Side-chain swaps in a nanobody against a LytR/AlgR family regulator

The target is a LytR/AlgR family response regulator transcription factor from Fulvivirga, possibly a single domain of it: MSENFETTFIKSGTEIIRINFADILYLEGMKDYVRFHLNDNKHIAYYTLKSLIEKLPDDFMRVHQSYIVNINKIEKIKDYHIYIKDKVIPISKSYRDCLKGRVSKHFL

The starting binder is a nanobody, numbered sequentially rather than by an antibody scheme: QVQLVESGGGLVQAGGSLRLSCAASGYLSSETAMGWYRQAPGKERELVAGIILYNDGIYYADSVKGRFTISRDNAKNTVYLQMNSLKPEDTAVYYCAAIDFENDGKEYWGQGTQVTVSS

All the structures and binding effects described here are computed, not measured.

Does swapping F to D at position 101, in CDR3, do anything to binding? The binder's F101 rests against target M30, Y33 and I44, and its backbone hydrogen bonds to target R35. Yes, predicted binding is far weaker, and the starting design remains the reference, the best so far. The mutant has no reliable modelled placement, probably because a small, charged group cannot replace a ring against those largely nonpolar side chains.

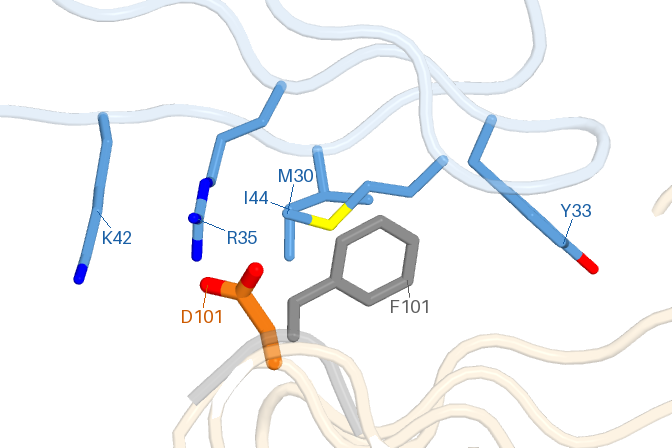
F to D at position 101, overlaid on the earlier design's pose near target M30, Y33, R35 and I44, with the old side chain gray, the new one orange and target residues blue. Each close-up shows one of several predicted models, with close polar atoms joined by dashes; the text counts only contacts that most of the models share.

How would you characterise the effect of I to L at position 99? The binder's I99, in CDR3, touches only target K31. It is favourable: predicted binding improves, and this mutant becomes the reference. L99 keeps that contact and also reaches target M30 and Y33. Leucine branches farther from the backbone than isoleucine, which may let the same nonpolar bulk fit this patch better.

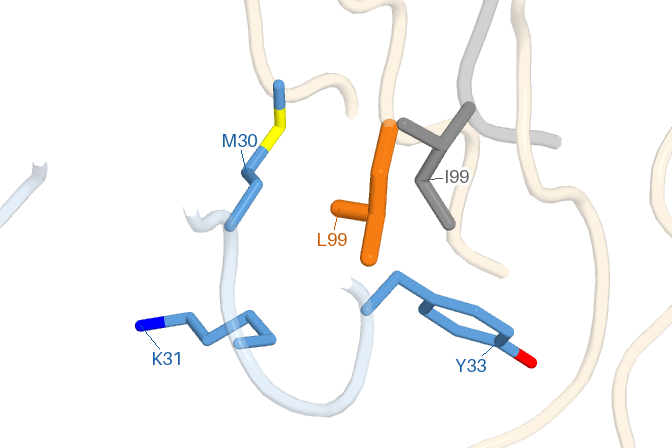
I to L at position 99, beside target M30, K31 and Y33.

Is binding lower or higher after G to L at position 57 together with E to D at position 102? The binder's G57, in CDR2, grazes target G13, while its E102, in CDR3, forms salt bridges with target R35 and K42. Neither; the prediction is essentially the same, and the reference stands. L57 lies against target S12 and G13, and the shorter D102 pairs only with R35. The swaps may each matter little, or they may cancel.

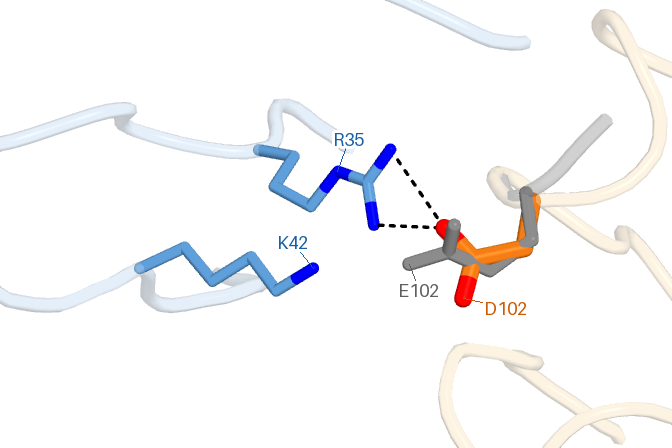
E to D at position 102, with target R35 and K42.

Does Y to L at position 59 weaken or strengthen the association? The binder's Y59, in CDR2, contacts target Y33 and Y46 and hydrogen bonds to the backbone of target G13. It is predicted to do neither, so the reference keeps its tyrosine. L59 preserves the packing but loses the hydrogen bond. New bonds from binder Y54 and N55 to target S12 may compensate.

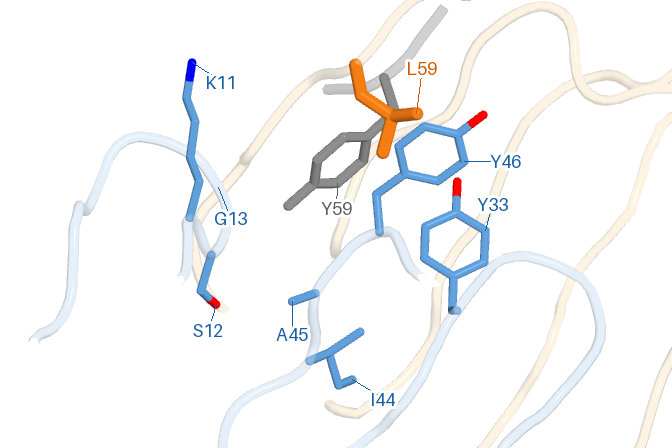
Y to L at position 59, near target G13, Y33 and Y46.

Does pairing G to N at position 57 with E to D at position 102 change binding at all? The binder's G57 only brushes target G13, and its E102 pairs with target R35 and K42. Yes, it strengthens predicted binding, and both swaps enter the reference. N57 hydrogen bonds to target S12 and sits against G13, while D102 holds on to R35. The earlier pair differed only in having leucine at 57, so a polar amide seems to suit this target loop better. The contribution of D102 itself is unknown.

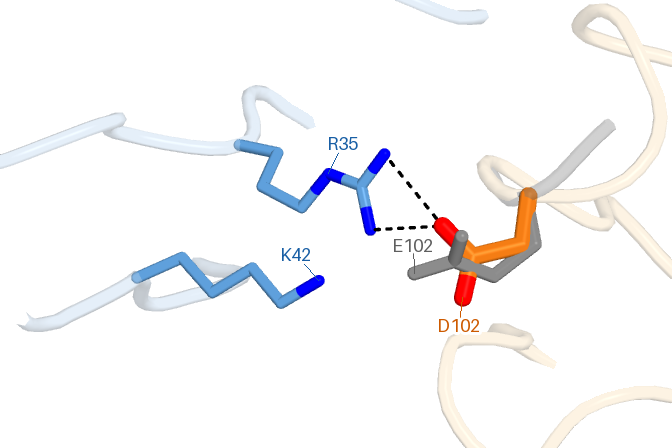
E to D at position 102, alongside target R35 and K42.

What is the effect of G to N at position 50? The binder's G50, in CDR2, makes only slight contact with target Y33. It is strongly unfavourable in the prediction, and the reference is unchanged. No dependable binding arrangement emerges. A glycine this close to the target's ring may leave no room for a side chain.

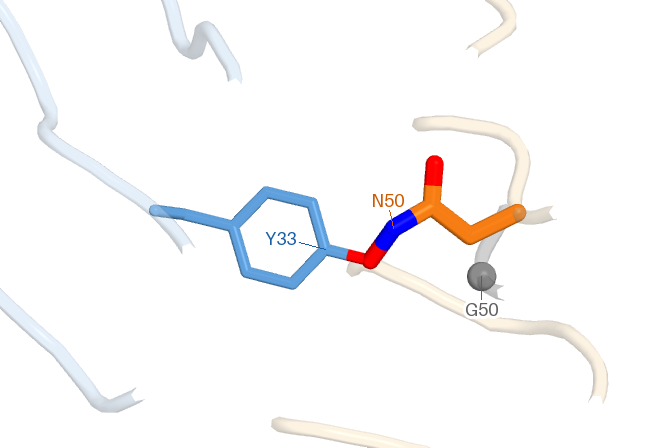
G to N at position 50, next to target Y33.

Is binding lower or higher with G to T at position 50 plus F to M at position 101? The binder's G50 skims target Y33, and its F101 now contacts target E28, G29, M30, Y33, V34, R35 and I44. Much lower, as modelled, so neither swap is kept. The mutant finds no convincing position on the target. Threonine may crowd the ring, and flexible methionine may fill the site less well than phenylalanine, but their effects cannot be separated.

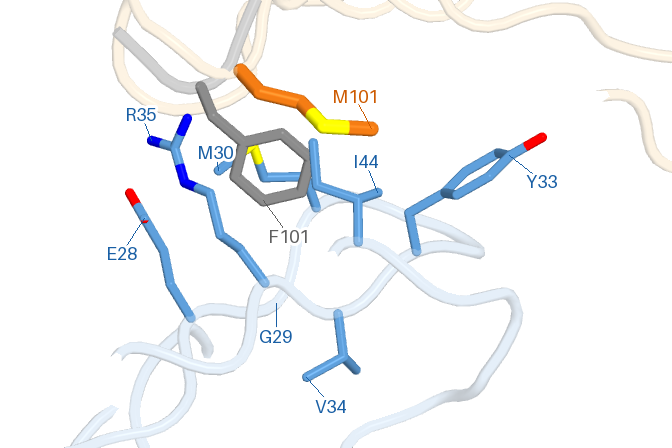
F to M at position 101, among target M30, Y33, V34, R35 and I44.

Do A to V at position 33 and F to D at position 101 together weaken or strengthen the association? The binder's A33, in CDR1, sits against the target's Y33, as does its F101, which also covers target M30, I44 and their neighbours. They are predicted to weaken it greatly, and the reference stays. The mutant cannot be placed with any certainty. D101 alone was enough to do this in the starting design, so the result says little about valine.

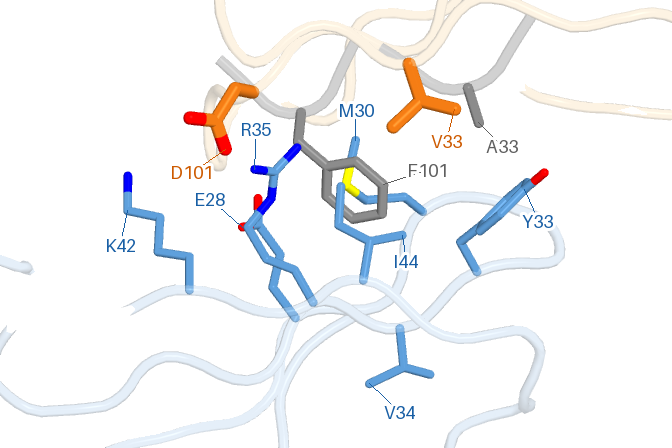
F to D at position 101 and A to V at position 33, near target M30, Y33, R35 and I44.

Does A to S at position 33 do anything to binding? The binder's A33 presents a methyl group to the target's Y33. Yes, predicted binding falls sharply, and alanine stays. Serine keeps the contact and adds a hydrogen bond to that tyrosine, but binder Y59 loses its bond to target G13, and binder E31 and F101 lose some packing. A hydroxyl may be costly to bury here, though the contacts do not fully explain so large a drop.

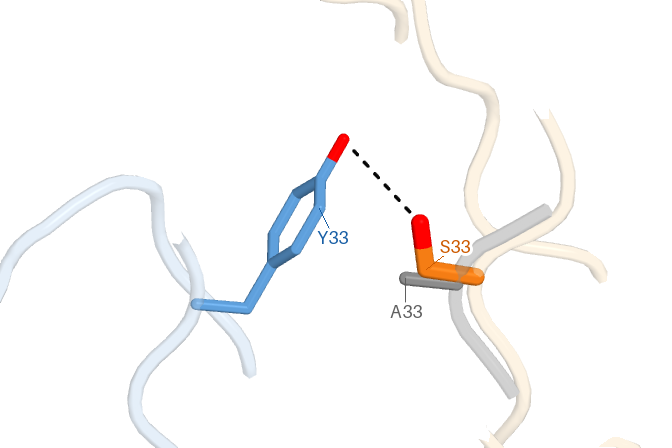
A to S at position 33 of the binder, beside the target's Y33.

How would you describe the effect of E to L at position 107? The binder's E107, in CDR3, lies against target M30 and K31 and forms a salt bridge with the lysine. It is very unfavourable for predicted binding, and the reference holds. The modelling gives no trustworthy complex. Leucine can pack but cannot balance a positive charge, which suggests that the salt bridge matters.

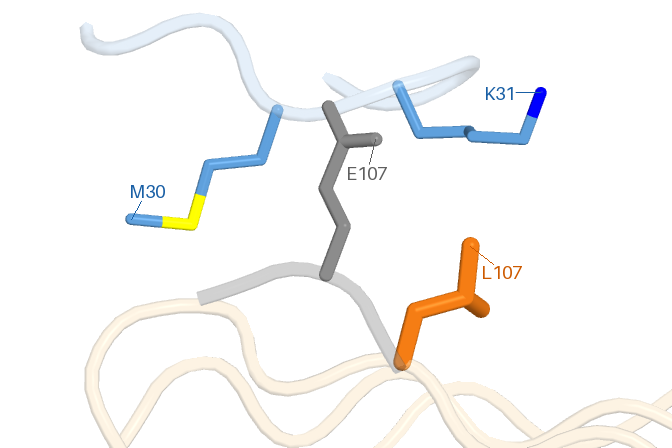
E to L at position 107, with target M30 and K31.

Is binding lower or higher after Y to N at position 54? The binder's Y54, in CDR2, leans on target I44 and hydrogen bonds to its backbone. It is predicted to be lower, so tyrosine is retained. N54 makes no lasting contact with the target and is probably too short to reach that strand. Binder Y59 picks up a bond to the I44 backbone, apparently without making up the loss.

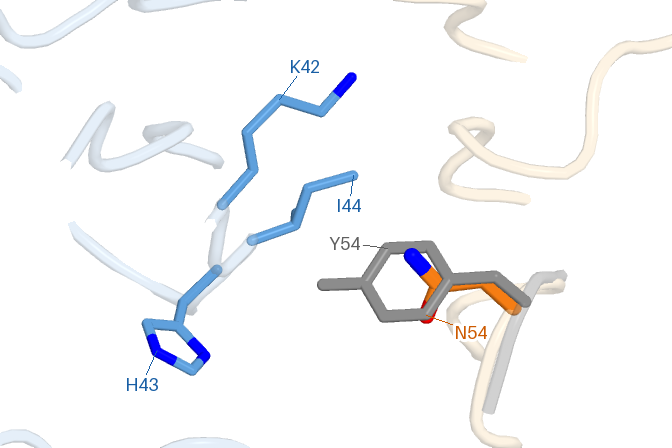
Y to N at position 54, near target K42, H43 and I44.

Does L to I at position 99, restoring the original residue, weaken or strengthen the association? The binder's L99 touches target M30, K31 and Y33. It weakens the predicted association a great deal, and leucine remains. I99 again reaches only K31, and binder Y54 loses its bond to target I44. Seeing the same preference in both directions supports the idea that side-chain shape matters here.

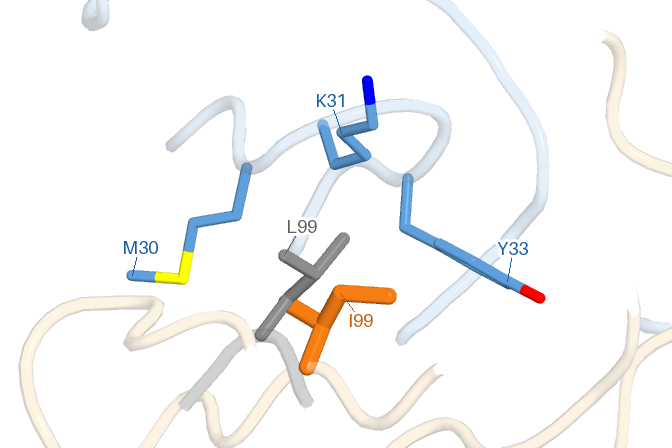
L to I at position 99, beside target M30, K31 and Y33.

Does F to I at position 101 affect binding? The binder's F101 spreads across target residues from E28 to M30 and from Y33 to R35, as well as I44. Yes, it is predicted to weaken binding severely, and the reference is kept. The mutant has no well-defined bound position. As with aspartate and methionine, the ring is gone, so the site seems to need its broad, flat shape and not merely a nonpolar group.

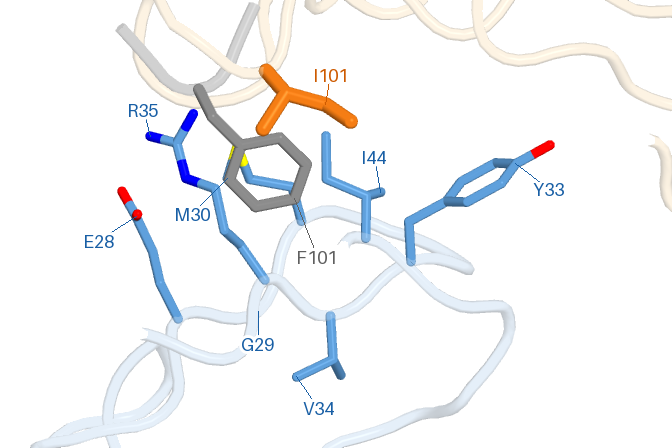
F to I at position 101, among target E28, M30, Y33, R35 and I44.

How would you characterise the effect of G to L at position 105? The binder's G105, in CDR3, hardly meets target M30. It is favourable: computed binding improves, and this mutant becomes the reference. L105 settles against target E28 and M30, while binder E107 gives up its own contact with M30. The leucine probably fills open space and covers more of the methionine's nonpolar surface.

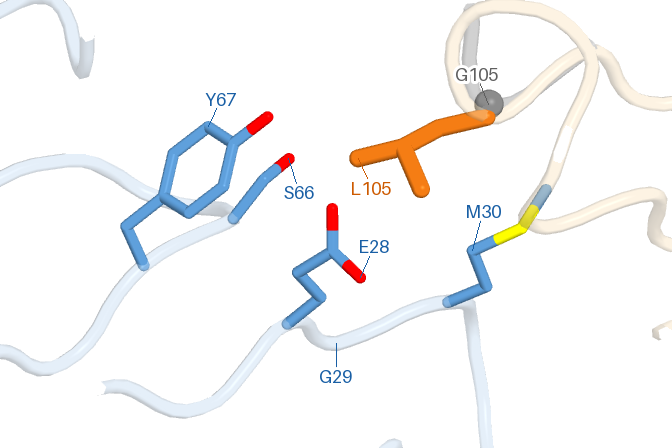
G to L at position 105, near target E28, M30 and Y67.

Is binding lower or higher after G to F at position 50? The binder's G50 lies just within reach of target Y33. Far lower, by prediction, so glycine stays. F50 does contact that tyrosine, but binder L99 no longer does. Asparagine, threonine (with a second swap) and phenylalanine all fare poorly here, which points to a shortage of space whatever the chemistry.

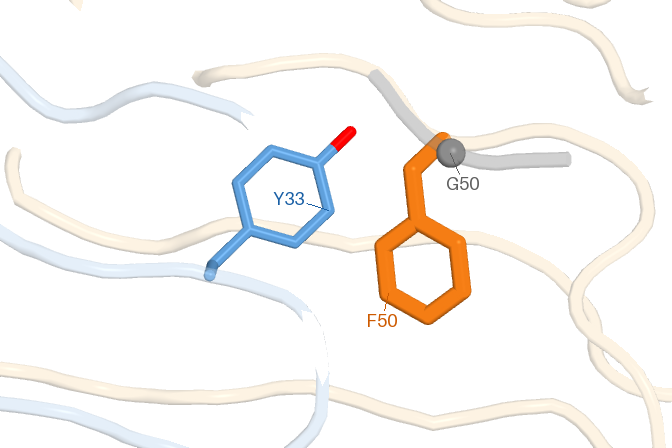
G to F at position 50, next to target Y33.

Do N to Q at position 57 and L to N at position 105 weaken or strengthen the association? The binder's N57 hydrogen bonds to target S12 and touches G13, and its L105 rests on target E28 and M30. Together they are predicted to weaken it, and neither is adopted. Q57 keeps those contacts and adds a bond to the G13 backbone. N105 still touches M30 and bonds to target Y67, but loses E28. Reduced nonpolar packing may outweigh the new hydrogen bonds, although neither swap is tested alone.

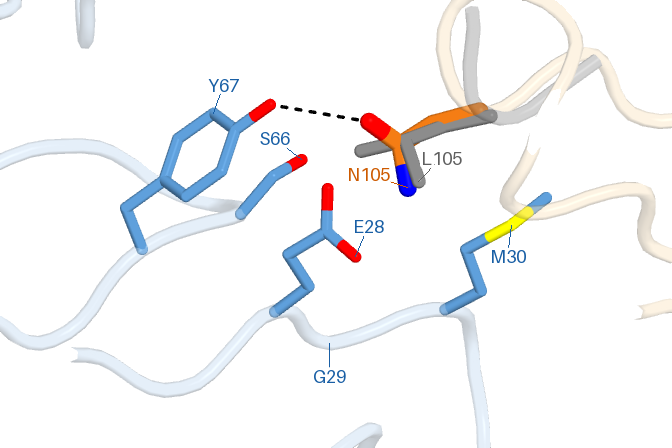
L to N at position 105, near target E28, M30 and Y67.

The best design overall carries G to N at position 57, I to L at position 99, E to D at position 102 and G to L at position 105. It has a confidently modelled interface and is predicted to bind far better than the start.

Its sequence is: QVQLVESGGGLVQAGGSLRLSCAASGYLSSETAMGWYRQAPGKERELVAGIILYNDNIYYADSVKGRFTISRDNAKNTVYLQMNSLKPEDTAVYYCAALDFDNDLKEYWGQGTQVTVSS

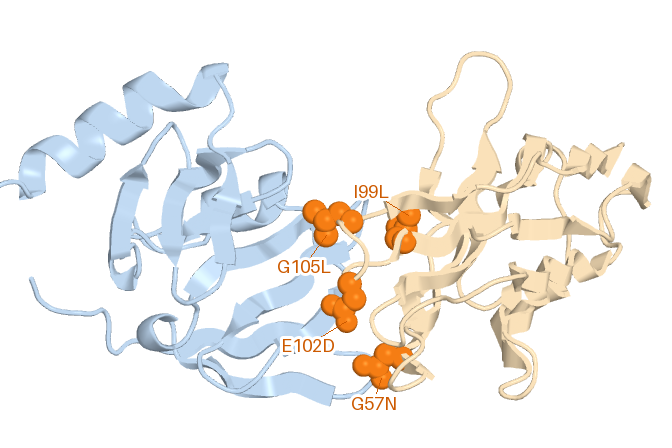
The final complex, with the target pale blue, the binder pale orange and the side chains that differ from the start as orange spheres.

The predictions favor well-fitted nonpolar side chains around target M30, Y33 and I44: phenylalanine at binder position 101, leucine at 99 and 105, and tyrosine at 54, where it also bonds to the target's backbone. Close to target Y33, they favor keeping the binder small, with alanine at 33 and glycine at 50. Around this core, they favor asparagine at binder 57 facing target S12, and glutamate at 107 facing target K31. Binder D102 pairs with target R35, though its advantage over glutamate is unproven, and binder 59 accepts tyrosine or leucine.

The predictions argue against removing the ring at binder 101, using isoleucine at 99, shortening 54 to asparagine, losing the charge at 107, or adding bulk at 50 or a hydroxyl at 33. On this target, an extra hydrogen bond is no assurance of better predicted binding when packing is lost along the way.